# Mutations in a minibinder against a RidA family protein

The target was a RidA family protein from Propionibacteriaceae.

Target sequence: MAVQRINPASLEQSPYYSQATLVPPGASMLYIGGQNAVTAAGAWIGLGDEAAQTAQAMKNVMACLEAVGAGVADLVSLEIKVVEGVDLALCQRAASGYLDLNSLPLISVSIVEQLARRGALVEISAVAAVIDPSDAAWLGRGTADDSAML

Starting binder sequence: SLRENARYFAENAKFEDAAELRERIEERLAEARPEARKDVKTLLEYVREYEAGEISAAQLLFFGGFIQQQLAGFPEEKEVARELVDFAAKEILQ

All structures and mutation effects described here were computational predictions, not measurements.

## 1. A58V

A58V, in binder helix 4, ranked about level with the starting design. Alanine had only grazed target L101, whereas the larger valine rested against it. This added hydrophobic contact brought no net benefit, and the starting design remained the incumbent.

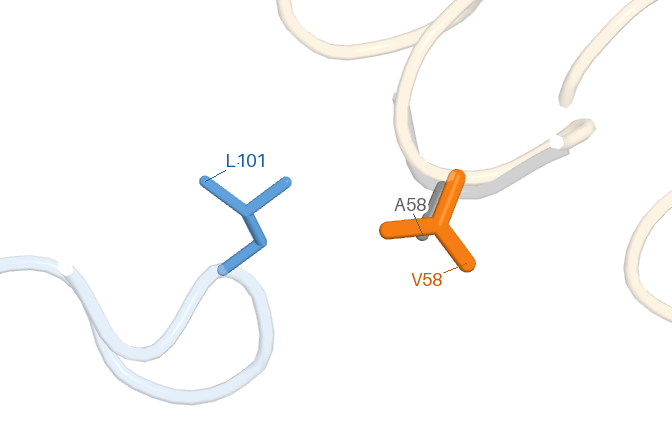
Binder mutation A58V beside target L101, with the old side chain in gray, the new one in orange and the target in blue. Each close-up shows one of several predicted models, with close polar atoms joined by dashes; a bond that most other predictions lack is treated as absent in the text.

## 2. F63Y and Q69H

Combining F63Y and Q69H in helix 4 left the ranking essentially unchanged. Binder Y63 kept the phenylalanine's contact with target R93 but not with S96. Binder H69 still lay against target Y17, without the glutamine's hydrogen bond. The pair was tolerated but not retained.

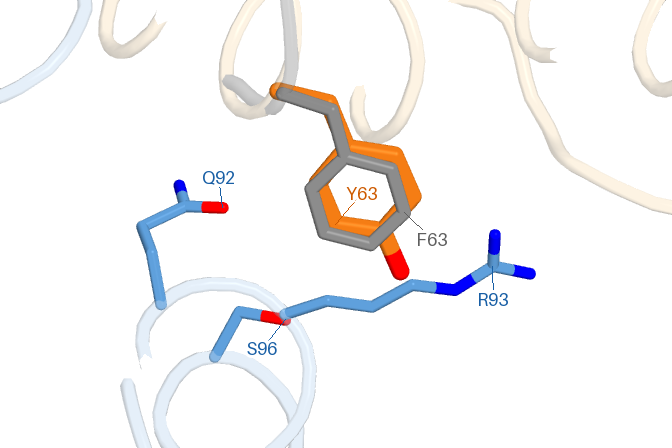
Binder mutation F63Y with target Q92, R93 and S96.

## 3. L61F

The candidate carrying L61F in helix 4 ranked better and became the incumbent. Both side chains met target P15, but an aromatic face may suit the proline ring better than a branched aliphatic group does. Shifts elsewhere may also have contributed: binder N5 gained a hydrogen bond to the backbone of target S14, and binder F66 reached target A89.

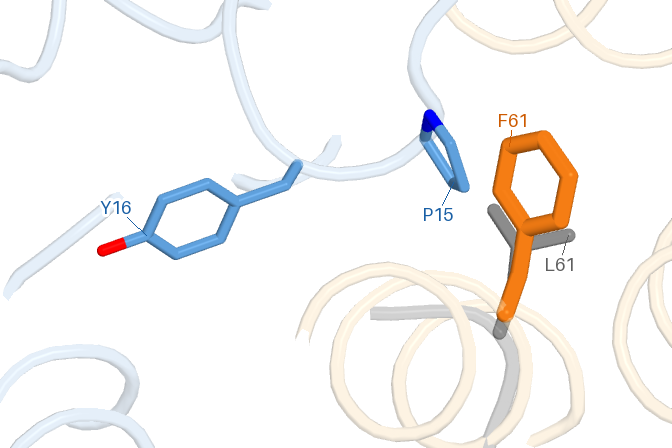
Binder mutation L61F near target P15 and Y16.

## 4. I55Y and F62W

With I55Y in a binder loop and F62W in helix 4, the design ranked worse, and both were dropped. Isoleucine had scarcely reached target R93, whereas tyrosine packed against it and formed a hydrogen bond. Tryptophan added target L99 and I107 to the phenylalanine's contacts and exchanged a hydrogen bond to target Q92 for one to the Y16 backbone. The richer contacts did not explain the decline, and neither mutation could be blamed individually.

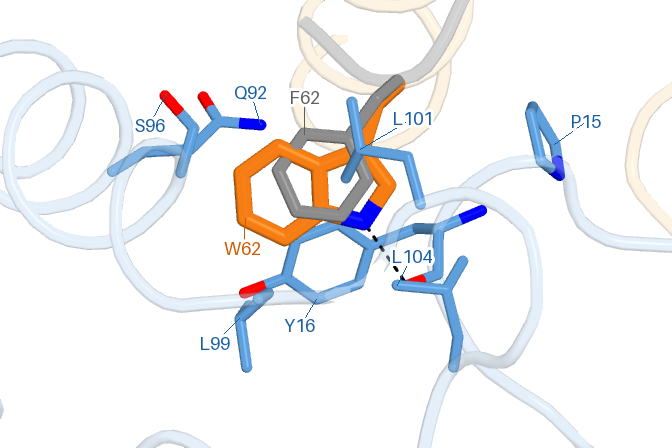
Binder mutation F62W among target Y16, Q92, S96, L99, L101 and L104.

## 5. Y8F

Y8F, in helix 1, made no appreciable difference to the ranking and was not kept. Either ring lay against target Q13, suggesting that the tyrosine hydroxyl contributed little.

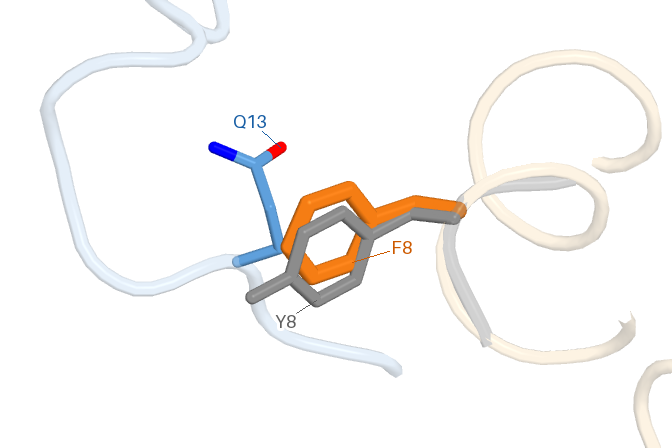
Binder mutation Y8F next to target Q13.

## 6. I55E

The loop mutation I55E ranked worse than the incumbent. Like isoleucine, glutamate made only glancing contact with target R93, and the opposite charges formed no salt bridge. The contacts left the decline unexplained, although isoleucine may have helped support the binder's own fold.

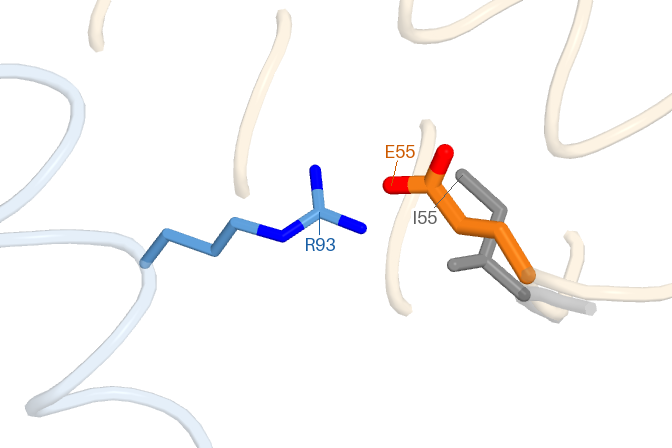
Binder mutation I55E near target R93.

## 7. G65W

Introducing G65W into helix 4 gave a worse ranking. Glycine had only brushed target P15, while tryptophan spread across target S14, P15 and Y17. Neighboring binder F66, however, lost its contact with target Y16. The indole may have occupied space that this target loop needed to settle against the helix.

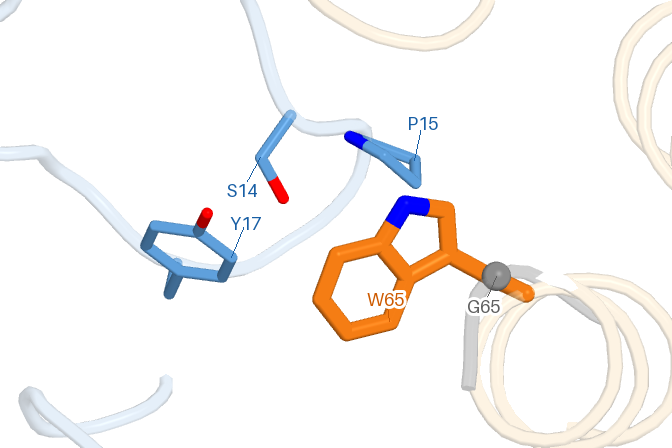
Binder mutation G65W with target S14, P15 and Y17.

## 8. F9N

F9N, in helix 1, ranked worse. Phenylalanine had covered target Q13, S14 and P15, whereas asparagine kept only a marginal contact with P15. Binder Y8 also left target Q13, and binder F66 left target Y16. A small polar amide apparently could not replace the ring's broad surface along this loop.

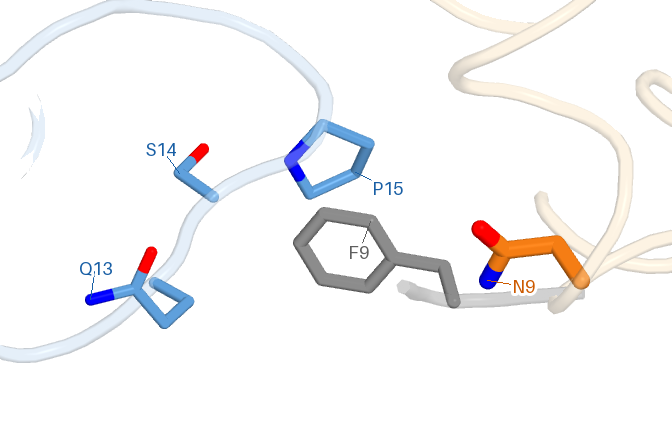
Binder mutation F9N alongside target Q13, S14 and P15.

## 9. N5D and G65S

The candidate pairing N5D in helix 1 with G65S in helix 4 ranked worse. Aspartate, whose charged side chain cannot donate a hydrogen bond, lost the asparagine's bond to the backbone of target S14. Serine met target Y16, where glycine had just skimmed P15, but binder F66 lost Y16, and binder Y8 and F9 lost target Q13. Either mutation could have been responsible.

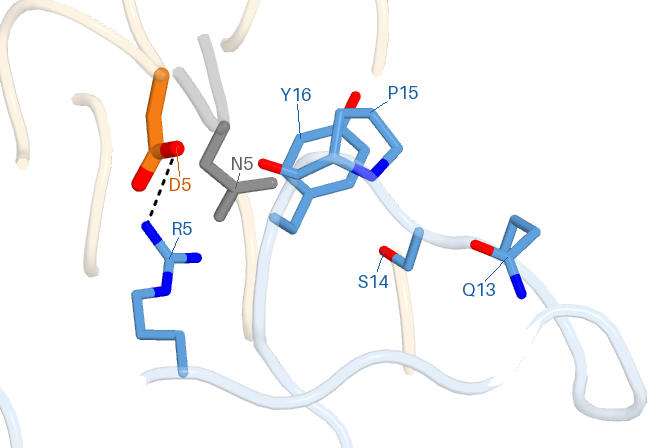
Binder mutation N5D with target R5, Q13, S14, P15 and Y16.

## 10. G65N

On its own, G65N ranked far worse than the incumbent. Glycine's slight contact with target P15 gave way to no stable contact at all, and binder N5 and Y8 disengaged from target S14 and Q13, respectively. Every candidate with a side chain at binder position 65 had ranked worse, consistent with a close fit that favored glycine. Bulk alone did not explain why asparagine cost more than tryptophan.

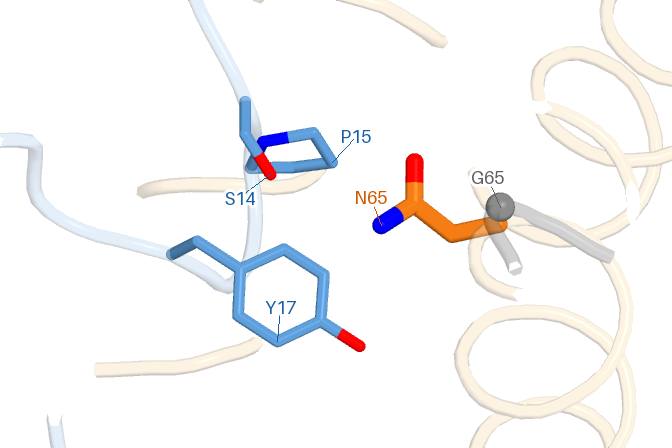
Binder mutation G65N near target S14, P15 and Y17.

## 11. Y8T

The ranking held steady with Y8T in helix 1, and the incumbent stayed. The shorter threonine gave up the tyrosine's contact with target Q13 and found no lasting replacement. Together with Y8F, this suggested that the ring at binder position 8 was dispensable.

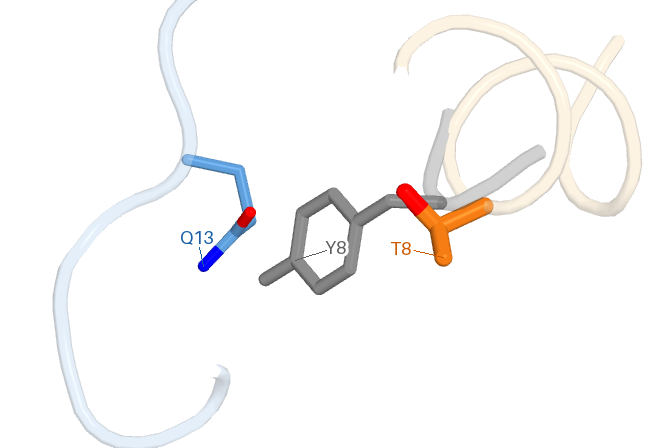
Binder mutation Y8T shown with target Q13.

## 12. L2W

L2W, at the start of helix 1, produced a worse-ranked candidate. Leucine had rested on target N102. Tryptophan kept that contact, extended to target P15 and L104, and hydrogen-bonded to the backbone of target L101. These gains offered no explanation for the result, but they showed again that a larger footprint did not ensure a better design.

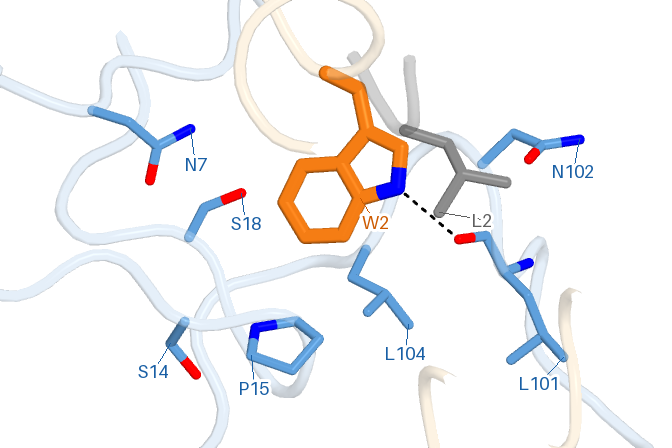
Binder mutation L2W amid target residues including P15, L101, N102 and L104.

## 13. V85I

V85I, in helix 5, ranked on a par with the incumbent and was not adopted. Both branched hydrophobic side chains sat against target P15, so the extra carbon appeared to fit without adding anything useful.

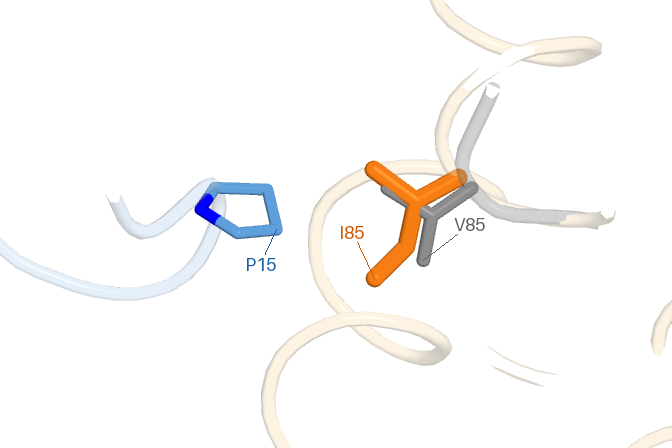
Binder mutation V85I beside target P15.

## 14. N5L

The helix 1 mutation N5L was neutral in the ranking, so asparagine stayed. Leucine lost the hydrogen bond to the backbone of target S14 and only skimmed target Q13, S14 and P15. That bond therefore seemed nonessential, and its loss alone was unlikely to explain candidates 9 and 10.

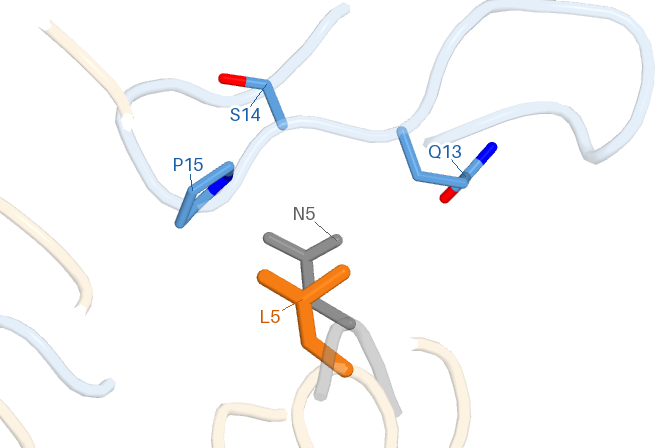
Binder mutation N5L with target Q13, S14 and P15.

## 15. F62Q

F62Q, in helix 4, ranked better and joined L61F in the incumbent. Glutamine kept the phenylalanine's contacts with target Y16, S96 and L101 but gave up Q92 and L104. Binder L2 shifted its packing from target N102 to L101 and gained a backbone hydrogen bond to N102. A slimmer, flexible, polar side chain may have seated more easily in this partly polar site. Binder K78 also formed a salt bridge with target E12, but that bridge had appeared in neutral and worse candidates too.

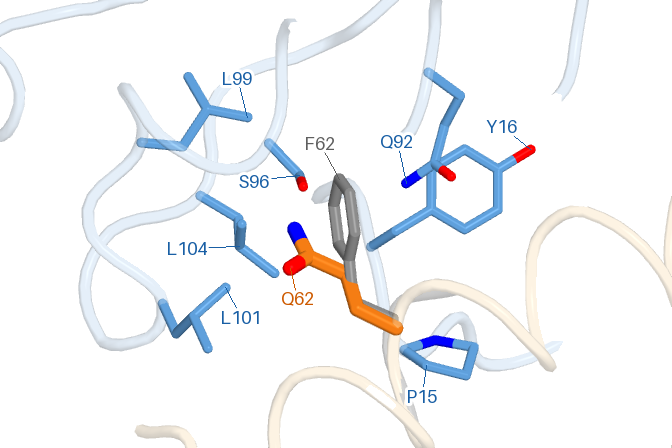
Binder mutation F62Q among target Y16, Q92, S96, L101 and L104.

## 16. F9Q

With F9Q in helix 1, the design ranked far worse than the new incumbent. The ring's contacts with target Q13, S14 and P15 disappeared, glutamine made no persistent contact, and binder N5 lost its hydrogen bond to target S14. Amides of both lengths had now fallen short, supporting a need for a large nonpolar surface here.

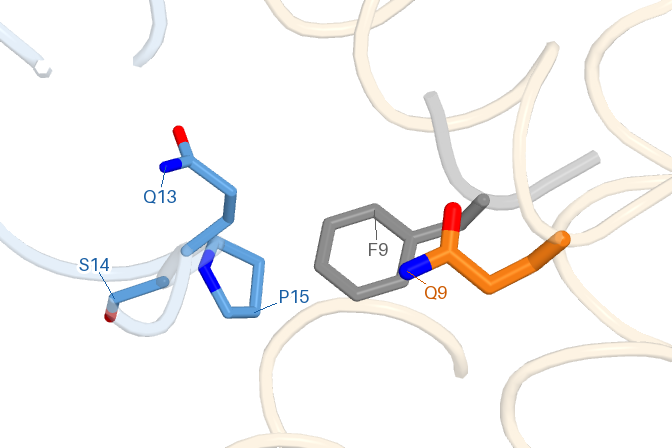
Binder mutation F9Q near target Q13, S14 and P15.

## 17. Q69H and Q70L

Together, Q69H and Q70L in helix 4 ranked better, and both entered the incumbent. At binder position 69, a hydrogen bond to target Y16 gave way to packing against the same residue. Binder L70 settled against target L88, which glutamine had hardly reached. This hydrophobic pairing was a plausible source of the gain, but neither mutation was tested alone, and the earlier neutral candidate with Q69H had differed at other positions.

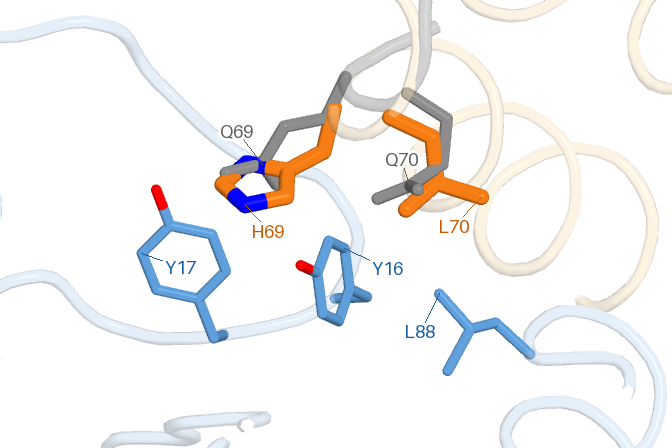
Binder mutations Q69H and Q70L with target Y16, Y17 and L88.

## 18. Y46M and H69F

The combination of Y46M in helix 3 and H69F in helix 4 ranked far worse and was discarded. Methionine lost the tyrosine's light contacts with target A89 and R93. Phenylalanine lost the histidine's packing against target Y16 and only grazed Y17. Poorer contact with that loop or disturbed packing within the binder could have contributed, but the two mutations' effects could not be separated.

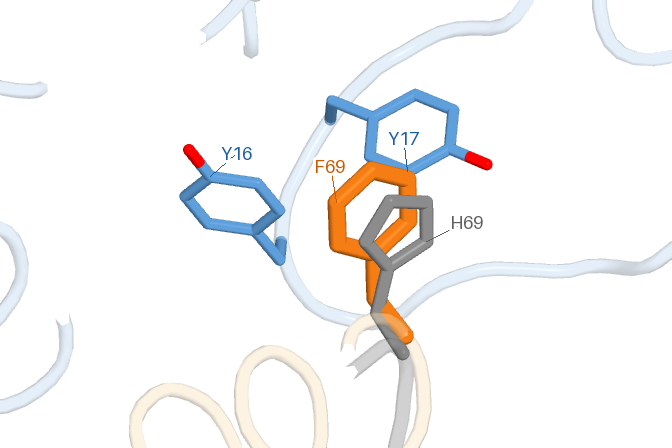
Binder mutation H69F beside target Y16 and Y17.

## Final design and target preferences

The best design was candidate 17, which carried L61F, F62Q, Q69H and Q70L. It ranked far better than the starting design, and its interface was predicted with confidence.

Final binder sequence: SLRENARYFAENAKFEDAAELRERIEERLAEARPEARKDVKTLLEYVREYEAGEISAAQLFQFGGFIQHLLAGFPEEKEVARELVDFAAKEILQ

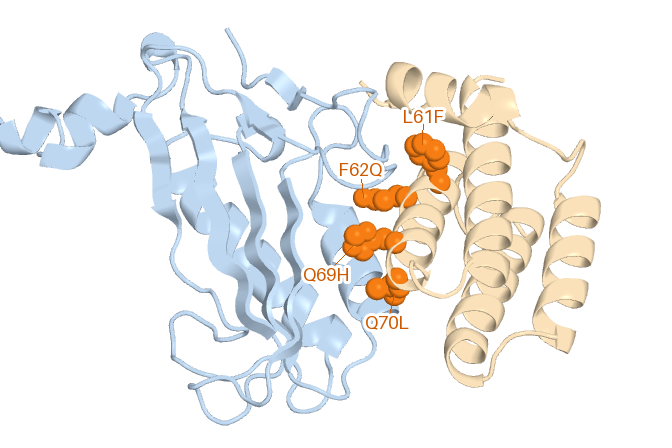
The final complex, with the target in pale blue, the binder in pale orange and the side chains that differ from the start as orange spheres.

The predictions favored a binder that met the target loop from Q13 to Y16 with well-placed rings. Binder F9 covered target Q13 to P15, and binder F61 outranked leucine against target P15, where binder position 85 accepted valine or isoleucine. Glycine was preferred at binder position 65, probably because it left room for the loop. Binder positions 5 and 8 were more permissive.

Toward the target helix spanning L88 to S96, the favored surface was mixed. Binder position 62 did better with glutamine than with phenylalanine beside target Y16, S96 and L101. Binder H69 and L70 were favored as a pair, placing a polar ring on target Y16 and an aliphatic side chain on L88. Binder F66 linked target Y16 with L88, A89 and Q92, and binder F63 lay against target R93. Binder K38, E49 and K78 formed salt bridges with target D87, R93 and E12, respectively, although these three positions and F66 were never mutated.

The predictions disfavored polar amides at binder position 9, added side chains at 65, glutamate at 55, and the pairing of Y46M with H69F. Candidates with tryptophan at 2, at 65 or, alongside I55Y, at 62 all ranked worse despite wider contact, so the predictions appeared to favor close fit over added bulk.